Side-chain swaps in a nanobody designed against the chromosome partition protein Smc

The starting design was a 115-residue nanobody modelled against a helical surface of the chromosome partition protein Smc from a termite gut metagenome. All structures and binding effects described here were computed and would need confirmation by experiment. Residues are numbered sequentially along each chain, without an antibody scheme.

Target sequence, possibly a single domain: MRAFVAVRQSLILSISHSNEIEELRNEIKNEIRLLSLELSEIHEDINALNKSQENTDEQIEDLFQAFAKLSAQIQSKTAQLERIKIKGFKNPQ

Starting design: EVQLVESGGGLVQTGDSLRLSCAASGSISSSLPMAWFRQAPGKQRELVARVYGIGLTLYADFAKVRFTISRDTAKQTVYLQMSSLRPEDTAVYYCAVGASSNPYWGQGTQVTVSS

The predicted pose of the binder on its target:
Amino acid sequence: MRAFVAVRQSLILSISHSNEIEELRNEIKNEIRLLSLELSEIHEDINALNKSQENTDEQIEDLFQAFAKLSAQIQSKTAQLERIKIKGFKNPQ
Amino acid sequence: EVQLVESGGGLVQTGDSLRLSCAASGSISSSLPMAWFRQAPGKQRELVARVYGIGLTLYADFAKVRFTISRDTAKQTVYLQMSSLRPEDTAVYYCAVGASSNPYWGQGTQVTVSS
Repeated sequence: MRAFVAVRQSLILSISHSNEIEELRNEIKNEIRLLSLELSEIHEDINALNKSQENTDEQIEDLFQAFAKLSAQIQSKTAQLERIKIKGFKNPQ
Repeated sequence: EVQLVESGGGLVQTGDSLRLSCAASGSISSSLPMAWFRQAPGKQRELVARVYGIGLTLYADFAKVRFTISRDTAKQTVYLQMSSLRPEDTAVYYCAVGASSNPYWGQGTQVTVSS
């Protein structure tokens, strides 16, 4: 009896832990999607500013720095997603 | 569908302050930039200020010192605090959401600054 209960409890905990990992992965994917959308919006504004000539070099520099910051955040989140993949189970290529 | 409702415009005197508000109805992504534009009679619509989801703010040269843009993400609302108003600030002020190439626009609120 106790051995069967322990095995069943271990399986339930493993299934619950797998669901938590999947939820975390989906949160990170959604964060990457939202950051990528903002990156695209900033890229469009850089292009518009370059065409209009109505803005200063300071504004363009600020947008490039925001672009770089968002790119770094996306890279960090992508690395986090890859670490969770490796910890969860082996992914054959 | 997103609708933008501006408020806070009106008739004021030179040197006064005004605070404009714009609330979005419907769900919008916090990743979209929010902005204020203005259009004076006979002039092209021009950017006043823009705030991005990452927190970066951009101002037109005329607005840098006297105006402050801010947002409340939970309320989906953007504000423009205008100080030391001058007659040349007289315009219809428009709220915008999204990149400048194709934003959602509000209907505008009139700001008139008398001498």

In CDR1, Ser31, Leu32 and Pro33 lay along the target between Leu34 and Glu41. In CDR2, Arg50 and Tyr52 engaged target Asp45, the backbone of Gly53 and Ile54 hydrogen-bonded to target Glu38, and Ile54, Leu56 and Leu58 covered the target from Gln59 to Leu70. CDR3 met an acidic patch formed by target Glu41, Glu44 and Asp45. Each step was made on the current lead, initially this design, and compared with it. All swaps were in the binder.

Step 1, Leu32 to Asn, sent predicted affinity down. The leucine had rested against target Leu37 and Glu41, and the variant could not be placed with confidence. A polar amide may have been a poor neighbour for the target's leucine.

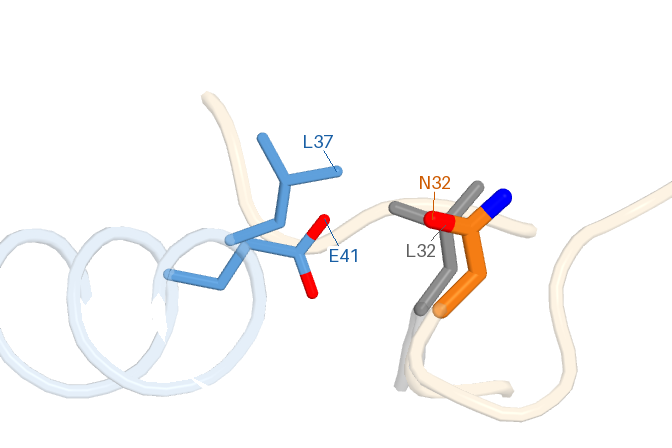
Leu32 to Asn beside target Leu37 and Glu41, with the old side chain gray, the new one orange and target residues blue. Only one of the repeated predictions is pictured each time, with dashes for its possible hydrogen bonds; the discussion ignores those that don't recur across predictions.

Step 2, Leu56 to Tyr with Tyr59 to Thr, yielded a looser binder in the model. Leu56 had contacted target Asp62 and Leu63, while the Tyr59 backbone bonded to target Gln59. No reliable pose emerged, and the effects of the two CDR2 swaps could not be separated.

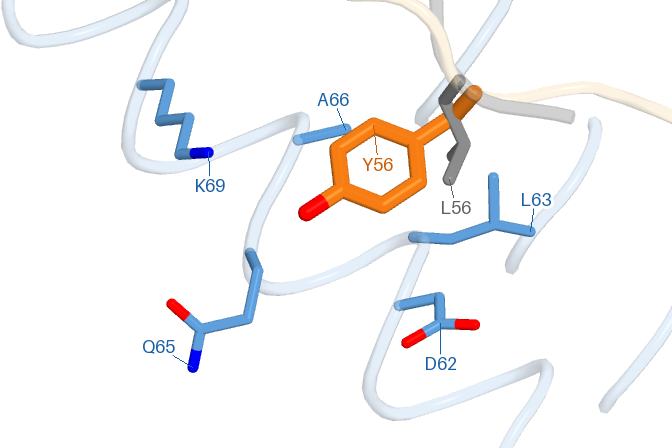
Leu56 to Tyr near target Asp62, Leu63 and Ala66.

Step 3 combined Ile28 to Thr, Gly53 to Ser and Ala99 to His, and weakened computed affinity. Ile28 had made no steady contact, the Gly53 backbone had bonded to target Glu38, and Ala99 had sat against target Glu41 and Glu44. With the variant's placement uncertain, the contacts did not explain the loss.

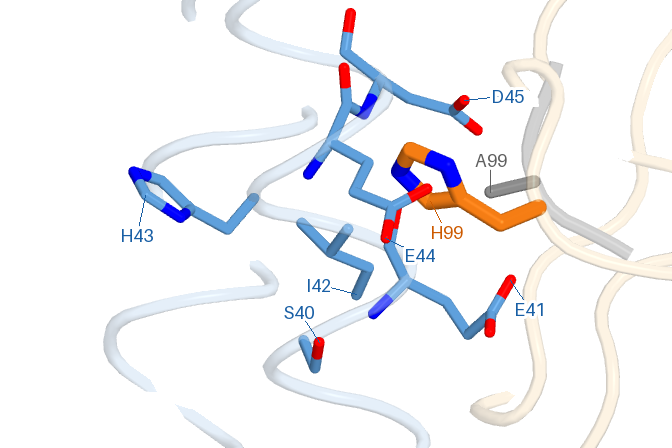
Ala99 to His, overlaid on the earlier pose, near target Glu41, Glu44 and Asp45.

For step 4, Ile54 to Val, the prediction was, in a word, worse. The isoleucine had reached target Lys69 and Leu70. Valine is one carbon smaller and may have filled that site less well, although there was no dependable structure to check.

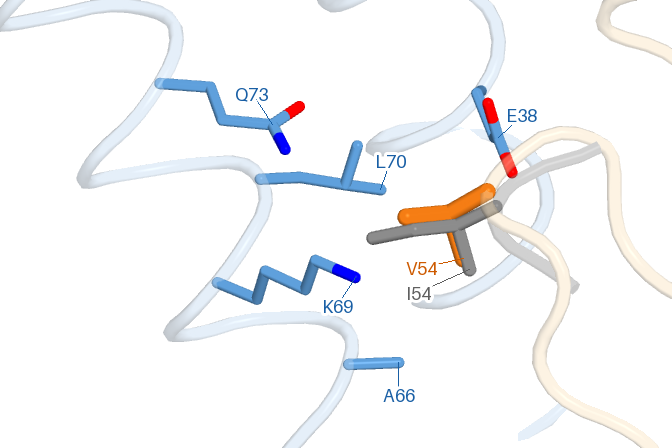
Ile54 to Val near target Glu38, Lys69 and Leu70.

Step 5, Leu32 to Ile with Ala99 to Lys, registered a fall in predicted affinity. Both original residues had touched target Glu41. Lysine might seem suited to that acidic region, but the pair gave no trustworthy pose in which to look for a salt bridge.

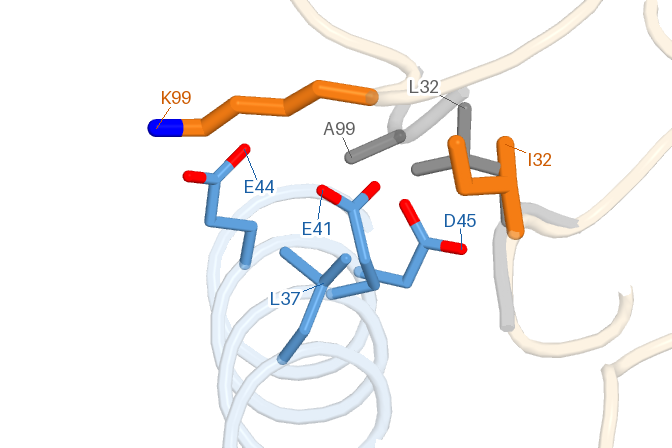
Ala99 to Lys and Leu32 to Ile, overlaid on the earlier pose, with target Leu37, Glu41, Glu44 and Asp45.

Step 6, Ile54 to Asn with Leu58 to Met, was predicted to yield a far looser binder. Ile54 had leaned on target Lys69 and Leu70, and Leu58 on target Gln59 and Leu63; the new contacts were unresolved. Lost hydrophobic packing at position 54 was a plausible cause, though the methionine may have contributed.

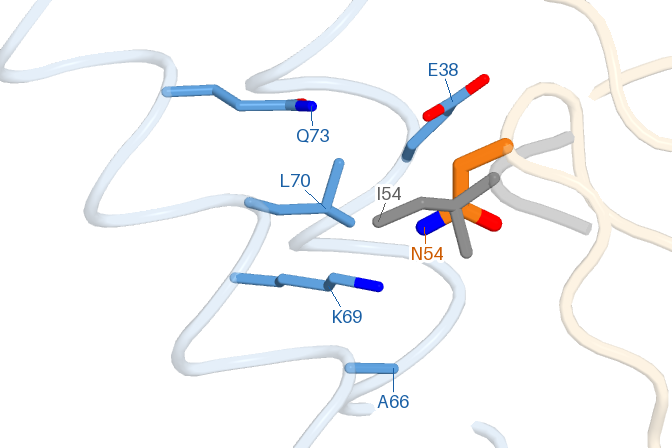
Ile54 to Asn near target Ala66, Lys69 and Leu70.

Step 7, Ser101 to Asn, weakened expected affinity. This CDR3 serine had hydrogen-bonded to target Glu44. The longer amide perhaps could not reproduce that geometry, but its position remained uncertain.

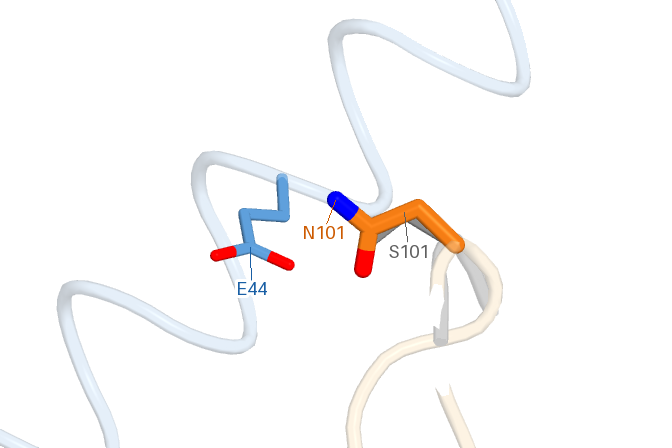
Ser101 to Asn, overlaid on the earlier pose, beside target Glu44.

Step 8 brought together Ser29 to Ala, Ser31 to Thr and Gly98 to Phe, and the computed result was worse. Ser31 had bonded to the backbone of target Leu34, whereas Ser29 and Gly98 had only grazed the target. Without a credible pose, no single swap could be blamed.

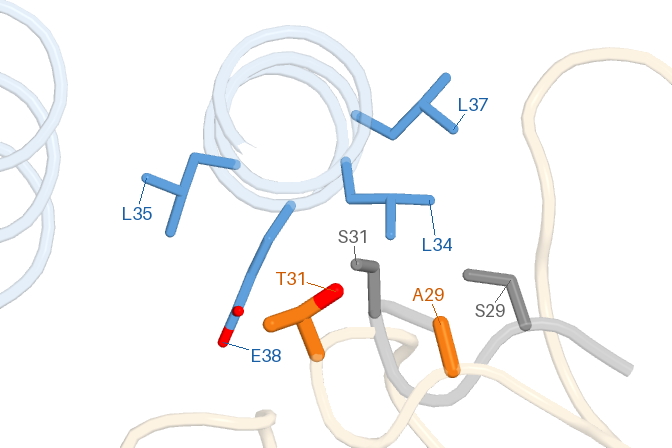
Ser31 to Thr and Ser29 to Ala near target Leu34, Leu37 and Glu38.

Step 9, comprising Leu32 to Ala, Tyr59 to Trp and Ala99 to Ser, left predicted affinity about flat. Trp59 kept the backbone bond to target Gln59, but Ala32 and Ser99 only brushed the surface, and binder Ser31 lost its bond to target Leu34. The thinner contacts did not explain the even result, and the swaps were not kept.

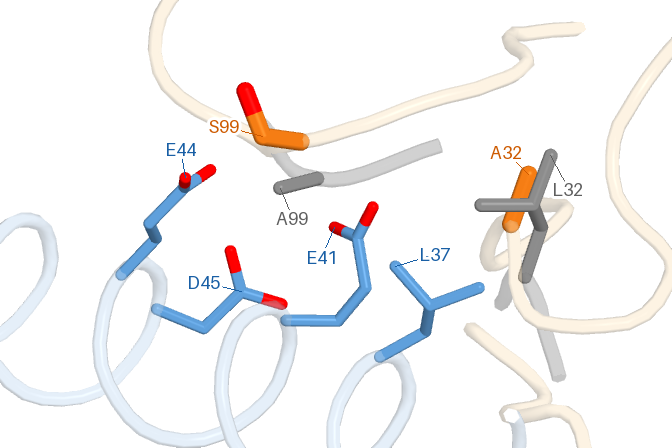
Ala99 to Ser and Leu32 to Ala with target Leu37, Glu41, Glu44 and Asp45.

Step 10, Arg50 to His, gave a binder modelled as looser. The arginine had formed a salt bridge with target Asp45. Histidine, shorter and mostly uncharged, probably could not sustain it, although the complex was too uncertain to show this.

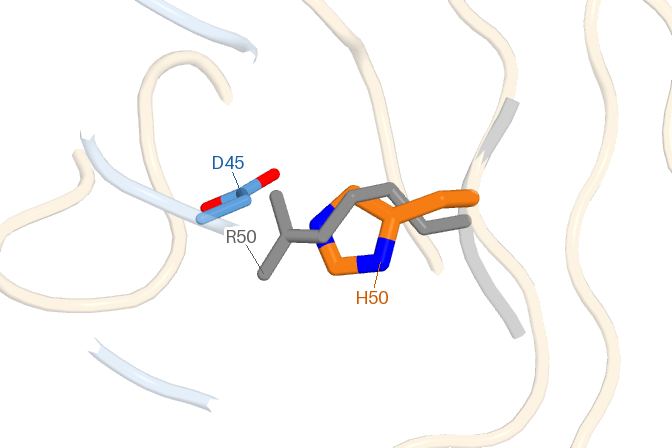
Arg50 to His beside target Asp45.

Step 11, Pro33 to Ile with Leu56 to Tyr, reduced computed affinity. Pro33 had lain against target Glu41, and Leu56 against target Asp62 and Leu63. No clear pose was found. Tyrosine at position 56 had now featured in two losses, suggesting a poor fit, but it had not been tried alone.

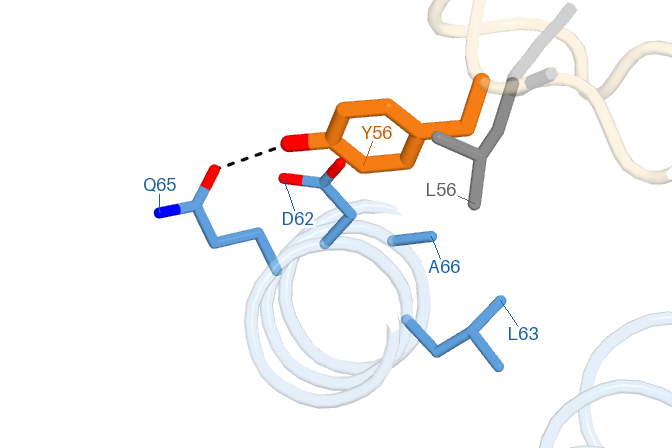
Leu56 to Tyr with target Asp62, Leu63, Gln65 and Ala66.

Step 12 joined Pro33 to His, Ile54 to Asp and Leu58 to Tyr, and the prediction was, in short, far worse. All three original side chains had made nonpolar contact with the target, and their replacements could not be located reliably. Aspartate may have both removed packing against target Leu70 and repelled target Glu38, though its share was not isolated.

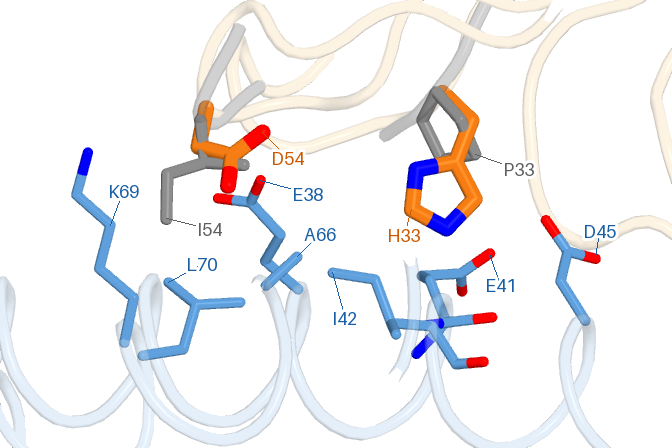
Ile54 to Asp and Pro33 to His, overlaid on the earlier pose, near target Glu38, Glu41, Lys69 and Leu70.

Step 13, Pro33 to Val, held predicted affinity about level. Proline had packed against target Glu41, whereas valine, which has the backbone NH that proline lacks, hydrogen-bonded to it through the main chain. One interaction may have offset the other, and the starting design remained the current lead.

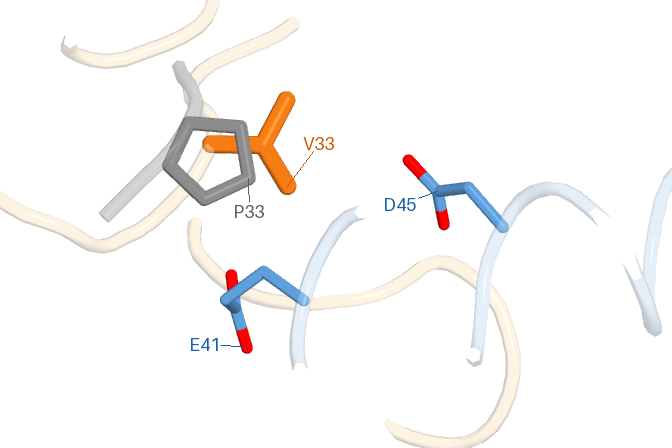
Pro33 to Val near target Glu41 and Asp45.

Step 14, combining Arg50 to Lys, Leu56 to Asn and Ala99 to His, yielded a tighter binder in the model and became the current lead. Lys50 bridged to target Glu41 as well as Asp45. Asn56 traded leucine's packing on target Asp62 and Leu63 for a hydrogen bond to Asp62 and contact with Ala66. His99 lay against target Leu37 and Glu41, without alanine's backbone bond.

The pose also shifted. Binder Tyr52, Ile54 and Leu58 gained contact with target Glu38, Ala66 and Asp45, respectively, while binder Ser31 lost its bond to target Leu34 and its packing on Leu37 and Glu38. Better pairing with the target's carboxylates may have underlain the gain, but the credit belonged to the set.

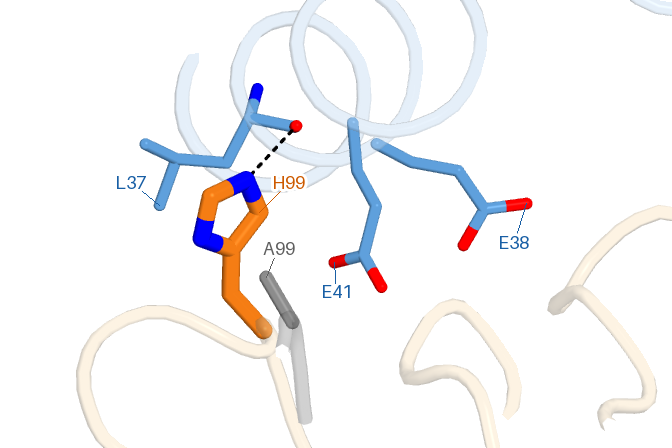
Ala99 to His, with the old binder overlaid on the new pose, near target Leu37, Glu38 and Glu41.

Step 15, Ile54 to Thr, weakened predicted affinity. In the shifted pose, isoleucine had touched target Ala66 and bonded through its backbone to target Glu38. Threonine held no steady contact, consistent with this site disfavouring smaller or more polar residues.

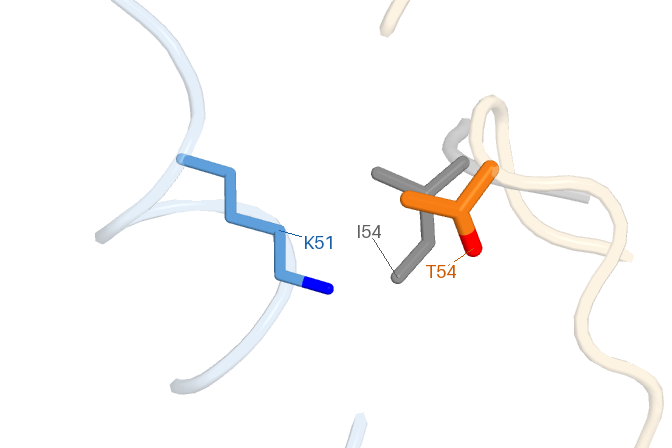
Ile54 to Thr, with the old binder overlaid on the new pose and target Lys51 drawn.

For step 16, Ile28 to Thr with Ser31 to Ile, the prediction was, in a word, better. Ser31 had by then only skimmed target Leu34, Leu35 and Glu38, whereas isoleucine settled against Leu34. Position 28 made no steady contact before or after, so the new hydrophobic contact was the likelier explanation, though it was not tested separately. Both swaps were carried forward.

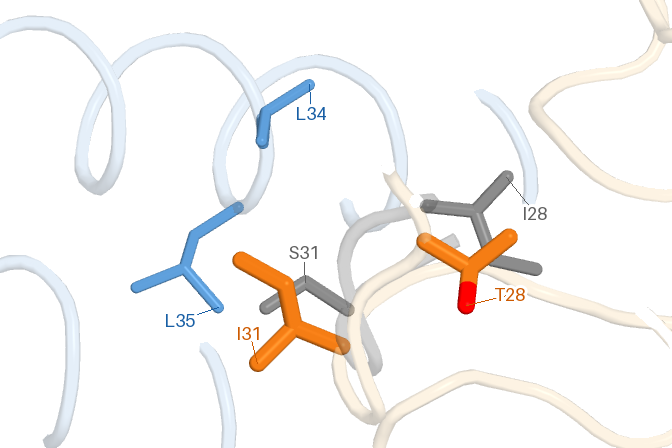
Ser31 to Ile and Ile28 to Thr near target Leu34 and Leu35.

Step 17, Gly53 to Ser, sent predicted affinity up and was added to the current lead. Serine kept the backbone bond to target Glu38 and added one from its hydroxyl, plausibly the source of the gain. Binder Ile54 lost its backbone bond to that glutamate, but binder Pro33, Asn56 and Leu58 gained contacts with target Glu38, Asp62 and Gln59, respectively. All the swaps that had fared worse together in step 3 were now present, suggesting that their value depended on the surrounding residues and pose.

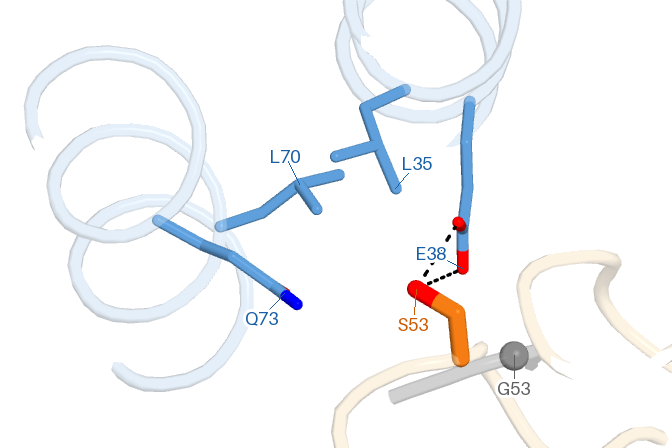
Gly53 to Ser near target Leu35, Glu38, Leu70 and Gln73.

Step 18, Ile54 to Tyr, yielded a binder expected to be looser. Isoleucine had fitted against target Ala66, Lys69 and Leu70. Tyrosine retained only Leu70 of these, reaching instead to target Leu35 and hydrogen-bonding to Gln73, while binder Asn56 lost a bond to target Asp62. The ring may have been too large for the original site.

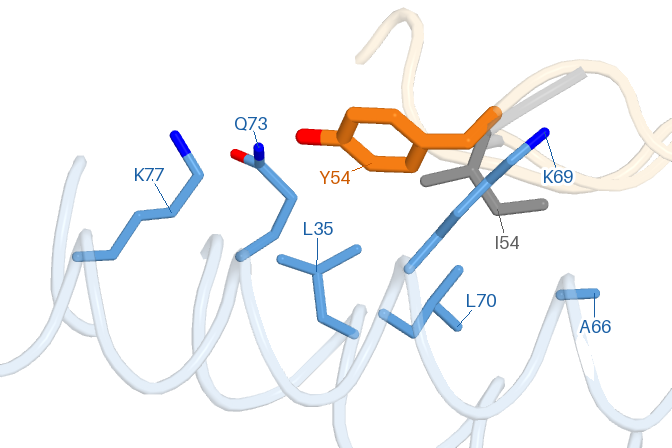
Ile54 to Tyr among target Leu35, Ala66, Lys69, Leu70 and Gln73.

Step 19, Ser100 to Ala, left computed affinity essentially as it was. Serine had bonded to target Glu41 through both backbone and hydroxyl, and alanine kept the backbone bond, so the hydroxyl seemed to add little. The swap was not retained.

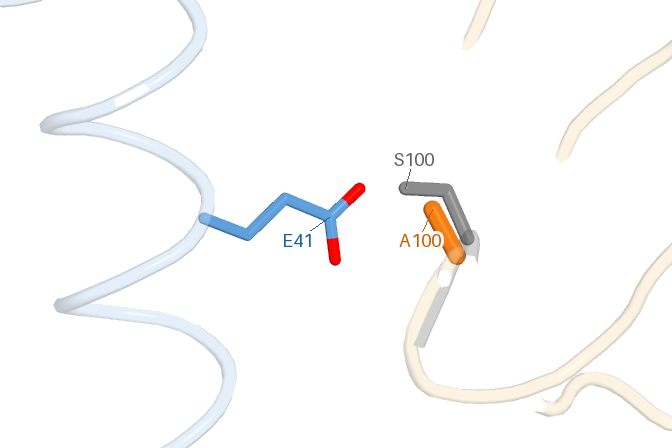
Ser100 to Ala beside target Glu41.

The best design overall came from step 17 and carried Ile28 to Thr, Ser31 to Ile, Arg50 to Lys, Gly53 to Ser, Leu56 to Asn and Ala99 to His. It was predicted to bind far better than the starting design, with moderate confidence in the modelled interface.

Final design: EVQLVESGGGLVQTGDSLRLSCAASGSTSSILPMAWFRQAPGKQRELVAKVYSIGNTLYADFAKVRFTISRDTAKQTVYLQMSSLRPEDTAVYYCAVGHSSNPYWGQGTQVTVSS

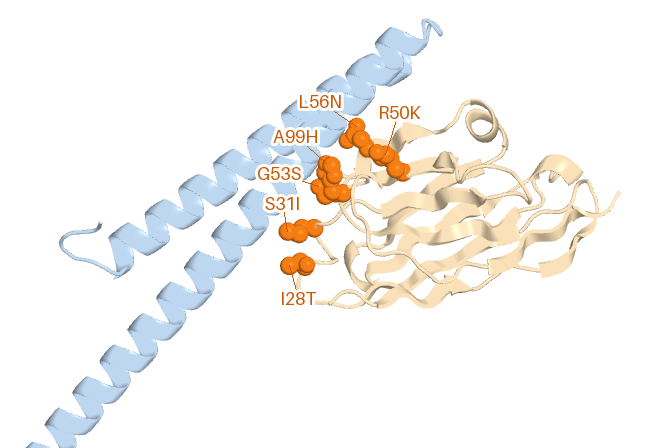
The whole final complex, with the target pale blue, the binder pale orange and side chains that differ from the start as orange spheres.

Overall, the predictions favoured a binder that met this target's carboxylates with positive charge and hydrogen-bond donors, and its leucines with nonpolar side chains. CDR2 carried most of the interface, with Lys50 bridging target Glu41 and Asp45, Ser53 bonding to Glu38, and Asn56 bonding to Asp62 and Lys69. Binder Tyr52, never varied, lay against target Ile42 and Leu63 and bonded to Asp45, while binder Leu58 reached target Leu49 and Gln59. On the flanks, binder Ile31 covered target Leu34, binder His99 met target Leu37 and Glu41, and position 100 appeared to need mainly its backbone. Lys50, Asn56 and His99 were supported only as a group, and Thr28 and Ile31 only as a pair.

The clearest predicted preference was for isoleucine at binder position 54, against target Ala66, Lys69 and Leu70; every variant with a smaller, polar, acidic or aromatic residue there fared worse. In the starting design, the predictions also argued against histidine at position 50, asparagine at 32 or 101 and, less directly, tyrosine at 56.